# Fitting an antibody to a Rhizobium heme-binding protein

How do you grip a surface whose nonpolar patches are hemmed in by charges? That was the problem at this site on a heme-binding protein from Rhizobium. Prolines and aliphatic side chains offered something to bury, but beside them stood glutamates, aspartates and arginines, which are costly to pull out of water.

The target sequence: MSKTSIVREAFAISLETATRLVSAAIASEERQSIPMSVVVVDAAGQLVHASRMDGATLLSYEVAQRKAWTAAMTGFDTDGVRHFIESDAGSLRSMPHLPGFSVVSGGLPIIVDKRCVGAIGVSGGPAPIDLAVAKVALESL

The starting antibody Fv, with its heavy and light variable domains: VH: EVKLLESGGGLVKPGGSLKLSCTASGITIRNIDMSWVRQIPEKRLEWVASINYYGDINYPDSVAGRFTISRDNVRNILYLQMSSLRSEDTALYYCARGFAFDYWGQGTLVTVSS VL: DIVMTQAAFSNPVTLGTSASISCRSTKSLSDGDDEFALYWYLQKPGQSPQLLIYQLFLRASGVPNRFSSSGSGTDFTLRISRVEAEDVGVYYCAQGVDGRFTFGGGTKLEIK

Backbone model:
Amino acid sequence: MSKTSIVREAFAISLETATRLVSAAIASEERQSIPMSVVVVDAAGQLVHASRMDGATLLSYEVAQRKAWTAAMTGFDTDGVRHFIESDAGSLRSMPHLPGFSVVSGGLPIIVDKRCVGAIGVSGGPAPIDLAVAKVALESL
Amino acid sequence: EVKLLESGGGLVKPGGSLKLSCTASGITIRNIDMSWVRQIPEKRLEWVASINYYGDINYPDSVAGRFTISRDNVRNILYLQMSSLRSEDTALYYCARGFAFDYWGQGTLVTVSS
Amino acid sequence: DIVMTQAAFSNPVTLGTSASISCRSTKSLSDGDDEFALYWYLQKPGQSPQLLIYQLFLRASGVPNRFSSSGSGTDFTLRISRVEAEDVGVYYCAQGVDGRFTFGGGTKLEIK
Repeated sequence: MSKTSIVREAFAISLETATRLVSAAIASEERQSIPMSVVVVDAAGQLVHASRMDGATLLSYEVAQRKAWTAAMTGFDTDGVRHFIESDAGSLRSMPHLPGFSVVSGGLPIIVDKRCVGAIGVSGGPAPIDLAVAKVALESL
Repeated sequence: EVKLLESGGGLVKPGGSLKLSCTASGITIRNIDMSWVRQIPEKRLEWVASINYYGDINYPDSVAGRFTISRDNVRNILYLQMSSLRSEDTALYYCARGFAFDYWGQGTLVTVSS
Repeated sequence: DIVMTQAAFSNPVTLGTSASISCRSTKSLSDGDDEFALYWYLQKPGQSPQLLIYQLFLRASGVPNRFSSSGSGTDFTLRISRVEAEDVGVYYCAQGVDGRFTFGGGTKLEIK
């Protein structure tokens, strides 16, 4: 049984969609006056689109990027990744040392047809607020 | 643009079963948390089921084991299968979208009576 | 389950003045991962509920900034500055800790 191919198809979030997600997150933040950074990466964890709101700390951009990267690389939200590594000693000791890794709440994979096409990360407010902003952005799809 | 239209309510005897539908347009329910919330007329609201973006399901103890939430992502329809119905289940059943219930349908009435 | 308690009626208010609606939970919301999992809804006469506030502080799209929410632990307040006639209805608080929602009994806002 051989349907062997030299290549495989992969799906990545479009710039248009990434821009809409970031805009939706920013609109939510502007209503609340909570400056944050919002990062959308593709399924390979590479930056597609991002914004750092005026007043957001520089650390918030780095953390938002790490949240997005972690969600893209694992296919799980950063809360789920945190719970997993807390239950497995080898993972807890090893995974936080990965460059770009963060399990702080506020990273969500973007799933289309059961495939991860990218991820969004939000940082700059309290972690529950960062997560809510990311969820609102995904719900704008 | 977003529309949620509940259907399938009606009169049913105690112990019976009923399946509610919520037809969604203007959104893709696969991409958003979806919930069922019920209201006894002019009384309190009660959450009865949720399915999140990733497919995780949650129920309160009052309906666990009797109600099942599901969704048909091809037809964009959310379901609530209700069984072992009791008079206390008489209510207007709303379909609500999002983790925060940011849009609600108009509801479908379920009456559980002899 | 966390019980949310509200008075059934607010004090009647004069148009253009402030109103406050209180909500109390039987368990502190500050003890978990979802410490901001508090929500406010308005149900106008003959309508479905509409979201006003989510995650304790965040106004839903289209909700004017004269609506604000505050509180922590077990005590929460929705404040409406410059009450308008269209604000009449029943206000519900809800908690959503661990994705498990419970609603208060609702507080009816009345205009003098």

Every structure here came from a model, and every effect on binding was computed from those structures, not measured. Numbering runs sequentially along each chain. I will call antibody residues heavy or light, so a bare residue belongs to the target.

At the start, heavy F99 in CDR-H3 lay against A132, K135, V136 and E139, along one helix. Heavy Y53 and heavy Y54 met the strand around I111, and heavy R30 formed a salt bridge with D113. The light chain reached from P128 across to R31 and Q32. Each trial was compared with the best design so far, the incumbent.

## Trial 1: light L58→M and light D98→Q

With light L58→M and light D98→Q, the antibody was predicted to bind far worse. Light L58 in CDR-L2 had rested against Q32 and I129, while light D98 in CDR-L3 had no consistent partner on the target. The variant could not be placed reliably, so its contacts offered no explanation, and the starting design stayed.

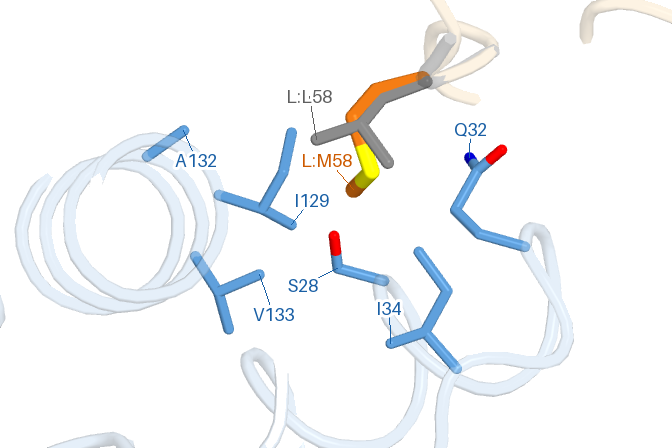
Light L58→M overlaid on the earlier pose near Q32 and I129, with the old side chain gray, the new one orange and target residues blue. Dashes in these pictures mark polar contacts in a single prediction; the text goes by what most predictions agree on, which may be fewer bonds.

## Trial 2: light S61→G

Light S61→G left predicted binding essentially unchanged. Serine and glycine both just grazed R31 from CDR-L2, although light R59 lost a backbone hydrogen bond to that arginine. The serine side chain seemed to contribute little, and the swap was not kept.

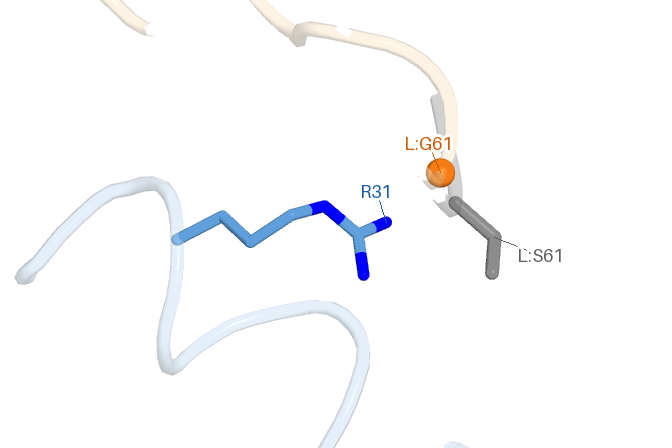
Light S61→G beside R31.

## Trial 3: heavy I32→L and light R59→F

Together, heavy I32→L and light R59→F were predicted to boost binding, and both entered the incumbent. In CDR-H1, leucine leaned on E139 just as isoleucine had. In CDR-L2, light R59 had hydrogen-bonded to R31 and Q32, whereas the phenylalanine lay against R31.

New backbone hydrogen bonds linked light F57 to Q32, and light V63 and light P64 to R31, while light Y54 lost its bond to S28. An aromatic ring plausibly suited R31 better than another positive charge did, though neither swap was tested alone.

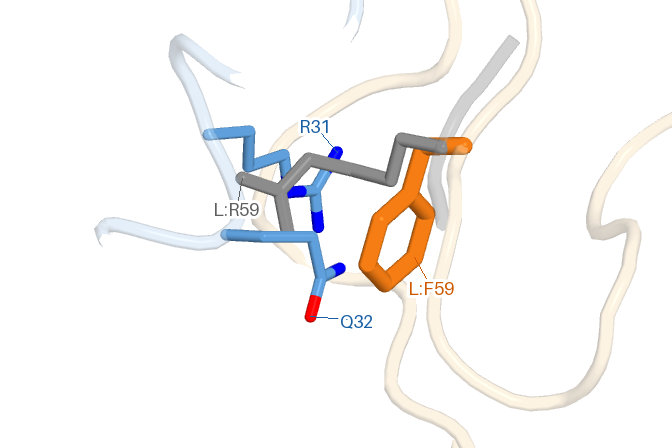
Light R59→F beside R31 and Q32.

## Trial 4: heavy G98→I

Heavy G98→I was predicted to diminish binding sharply and was discarded. This CDR-H3 glycine had only brushed E139, and the isoleucine variant found no dependable binding position. Perhaps a branched side chain lacked room, or distorted the loop carrying heavy F99.

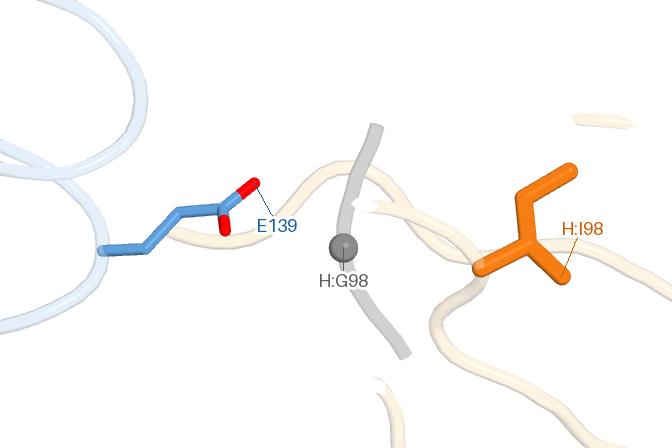
Heavy G98→I overlaid on the earlier pose near E139.

## Trial 5: heavy Y54→R and light F59→R

The variant carrying heavy Y54→R and light F59→R was predicted to bind far worse, so the incumbent held. Heavy Y54 in CDR-H2 had covered P109 and I111 and hydrogen-bonded to the P109 backbone, and light F59 had lain against R31. Now no credible complex emerged. Since the starting design had tolerated light R59, losing the tyrosine was the likelier cause, though unproven.

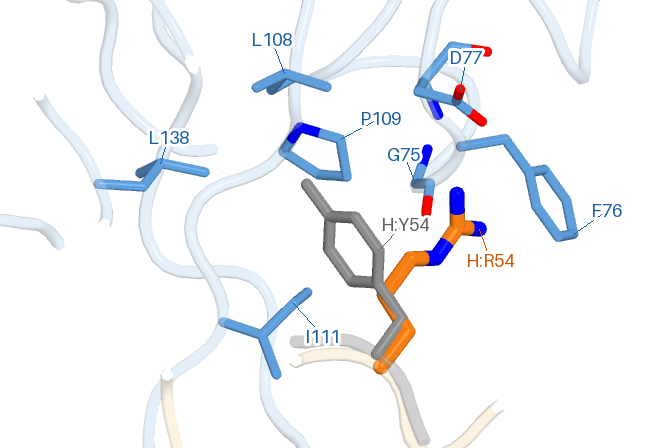
Heavy Y54→R overlaid on the earlier pose near D77, P109 and I111.

## Trial 6: heavy D102→V and light D33→Q

Removing two acids, through heavy D102→V and light D33→Q, was predicted to diminish binding, and neither swap was kept. Heavy D102 in CDR-H3 had sat near the like charge of E139, which valine hardly reached. But light D33 in CDR-L1 had formed a salt bridge with R82, and glutamine merely skimmed P128.

Elsewhere, heavy R97 gained contact with E139 and heavy Y54 with D77, while heavy Y53, heavy Y54 and heavy F99 each lost a contact. Losing the salt bridge may have outweighed any relief from repulsion.

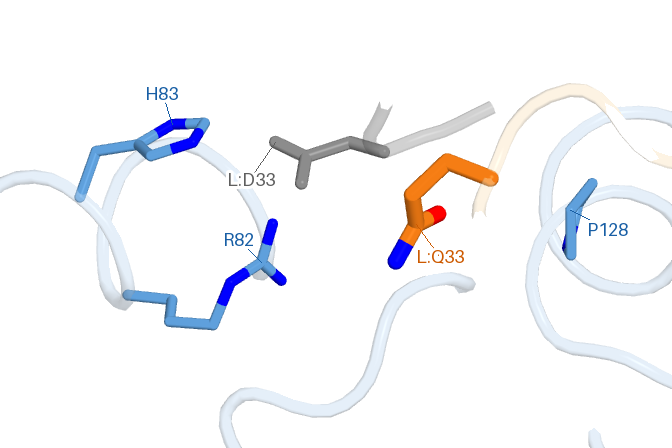
Light D33→Q with R82, H83 and P128.

## Trial 7: light D33→S and light Q55→L

Light D33→S with light Q55→L was predicted to bind far worse, and the pair was dropped. Light Q55 in CDR-L2 had touched A132, and leucine added I129. Serine, however, gave up the R82 salt bridge for a glancing contact with P128. Both variants lacking that bridge had suffered, which suggested it mattered, although each carried a second swap.

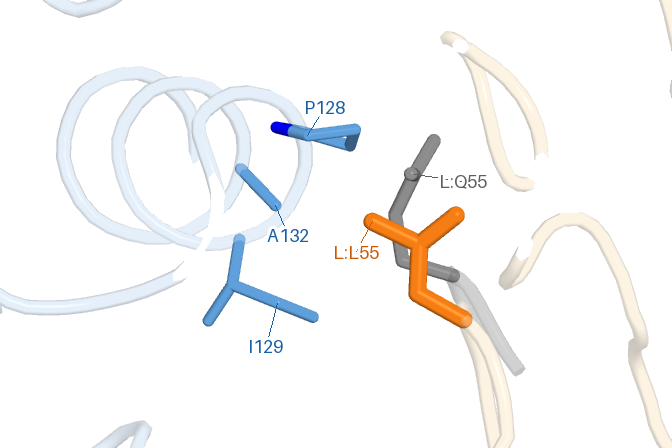
Light Q55→L with P128, I129 and A132.

## Trial 8: heavy Y53→R and light F59→H

Pairing heavy Y53→R with light F59→H was predicted to diminish binding, leaving the incumbent in place. Heavy Y53 in CDR-H2 had lain against I111 and L138 and hydrogen-bonded to the I111 backbone. Arginine instead met L108 and L138 and made a salt bridge with D77, to which heavy Y54 also gained a hydrogen bond.

Histidine, meanwhile, scarcely reached R31 and Q32, and the backbone bonds from light P64 and light F67 to R31 disappeared. The looser hold on R31 may have cost more than the D77 contacts returned.

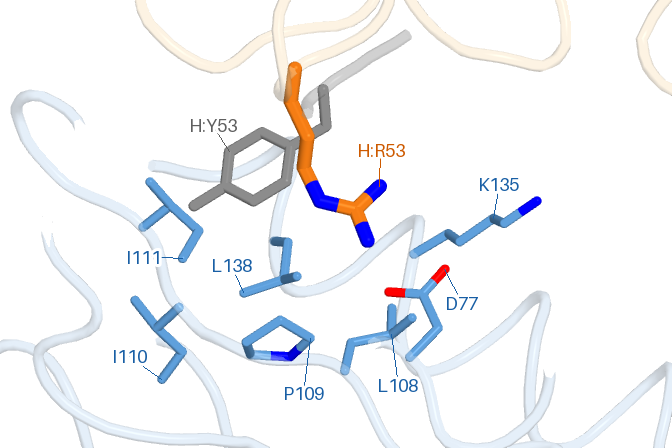
Heavy Y53→R with D77, L108, I111 and L138.

## Trial 9: heavy D33→E and heavy G98→E

Heavy D33→E and heavy G98→E were predicted to diminish binding severely and were rejected. Heavy D33 in CDR-H1 was already close to the negative charge of E139, and heavy G98 grazed the same residue. No trustworthy arrangement emerged for the variant. Added repulsion was a reasonable suspect, as was the loss of glycine's small size.

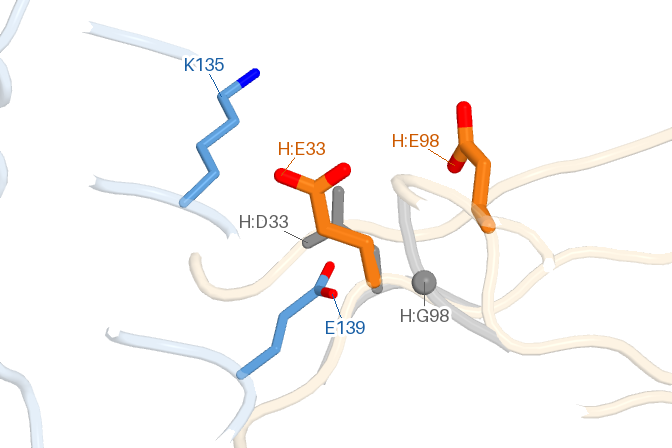
Heavy D33→E and heavy G98→E with K135 and E139.

## Trial 10: light Y54→G

After light Y54→G, the antibody was predicted to bind far worse, so the tyrosine stayed. Its ring had rested on V136, whereas glycine made no lasting contact, and a new contact between light L58 and E29 did not compensate. This lone swap suggested that a framework residue could be a real support for the interface, probably by covering nonpolar surface.

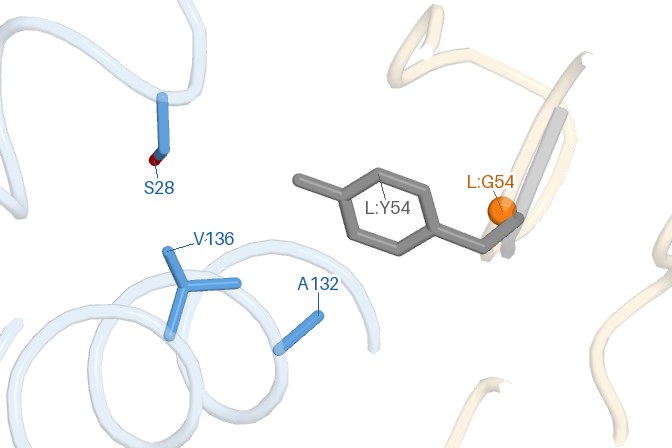
Light Y54→G with S28, A132 and V136.

## Trial 11: heavy Y53→R and light L58→M

Combining heavy Y53→R and light L58→M was predicted to boost binding, and both were carried forward. Arginine surrendered the tyrosine's hold on I111 and only brushed L108, P109 and L138. Methionine kept leucine's contacts with Q32 and I129 and extended to E29.

That longer reach might explain the gain, but the swaps were not separated. Notice that each had already appeared in a losing pair: those losses had not been verdicts on the individual swaps.

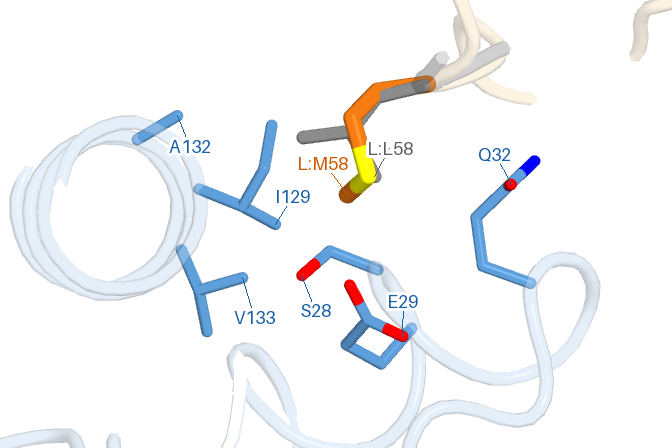
Light L58→M with E29, Q32 and I129.

## Trial 12: heavy N31→L and heavy F99→R

The design with heavy N31→L and heavy F99→R was predicted to bind far worse and was set aside. Heavy N31 in CDR-H1 had made only faint contact with I111. Heavy F99 had spanned A132, K135, V136 and E139, its backbone hydrogen-bonded to E139. The variant had no reliable placement, possibly because a charge near K135 had replaced that well-seated ring.

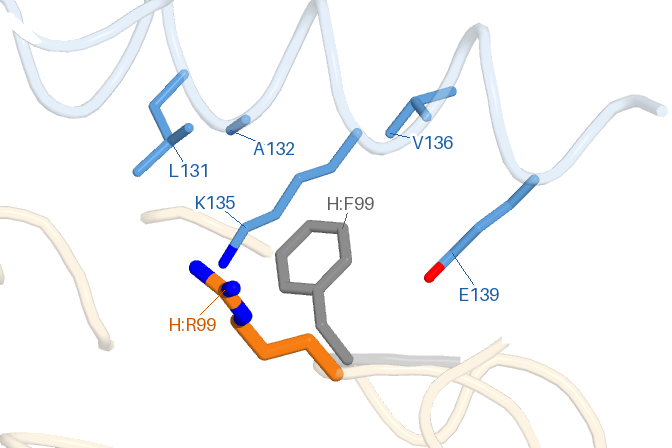
Heavy F99→R overlaid on the earlier pose near A132, K135, V136 and E139.

## Trial 13: light F36→S and light F59→S

Light F36→S and light F59→S were predicted to diminish binding greatly, and the incumbent remained. Light F36 in CDR-L1 had covered P126, P128 and I129, and light F59 had met R31. With serines, no convincing complex was found. Small polar side chains presumably could not replace that packing, though the cost of each was unresolved.

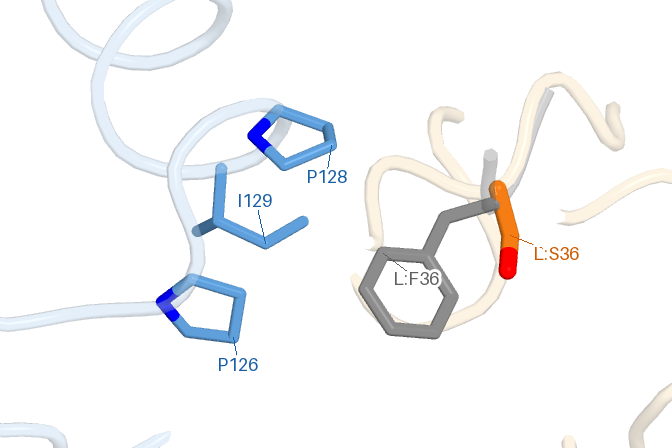
Light F36→S overlaid on the earlier pose near P126, P128 and I129.

## Trial 14: light F36→M

With light F36→M alone, the antibody was predicted to bind better and became the incumbent. Methionine let go of P126 but held P128 and I129, and light Q55 gained contact with both. A flexible, still nonpolar side chain may have let that glutamine settle closer.

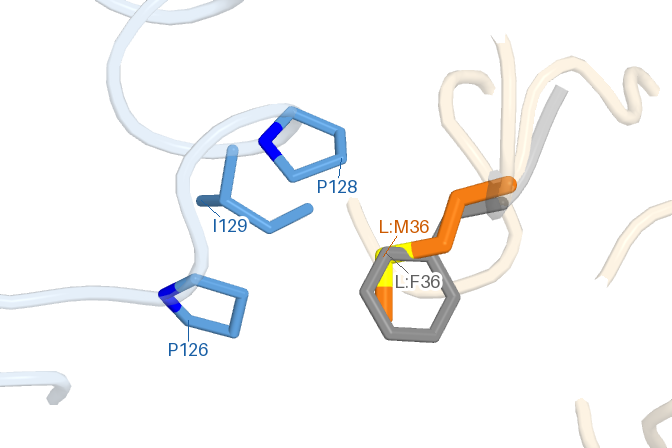
Light F36→M with P126, P128 and I129.

## The resulting design and the target's preferences

The best design came from trial 14 and carried heavy I32→L, heavy Y53→R, light F36→M, light L58→M and light R59→F. It was predicted to bind far better than the start, with a confidently modelled interface.

Its sequence: VH: EVKLLESGGGLVKPGGSLKLSCTASGITIRNLDMSWVRQIPEKRLEWVASINRYGDINYPDSVAGRFTISRDNVRNILYLQMSSLRSEDTALYYCARGFAFDYWGQGTLVTVSS VL: DIVMTQAAFSNPVTLGTSASISCRSTKSLSDGDDEMALYWYLQKPGQSPQLLIYQLFMFASGVPNRFSSSGSGTDFTLRISRVEAEDVGVYYCAQGVDGRFTFGGGTKLEIK

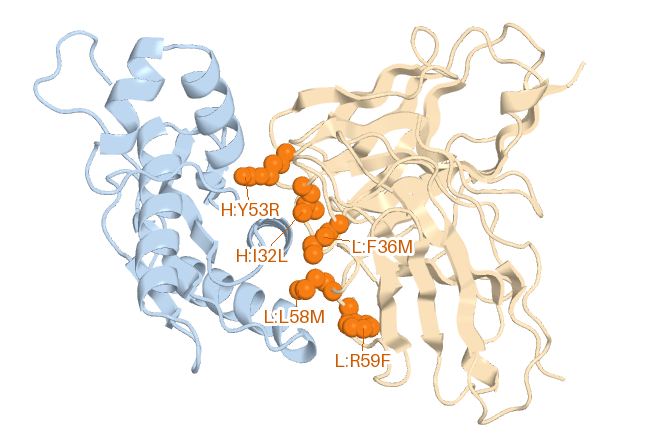
The whole final complex, with the target pale blue, the binder pale orange and side chains that differ from the start as orange spheres.

So what did this target want? The predictions favored aromatic cover on the helix around V136, from heavy F99 and light Y54, with further rings at heavy Y54 against P109 and light F59 against R31. They favored flexible nonpolar side chains around I129, clearly for light M36 and tentatively for light M58. Heavy R53, which ended up hydrogen-bonded to the P109 backbone, was acceptable in this combination.

Among the charges, they favored keeping light D33 opposite R82, while the bridge from heavy R30 to D113 persisted untested. They argued against bulk or added acid at heavy G98, near E139, and against exchanging the main packing residues for tiny or charged ones, though much of that evidence came from paired swaps.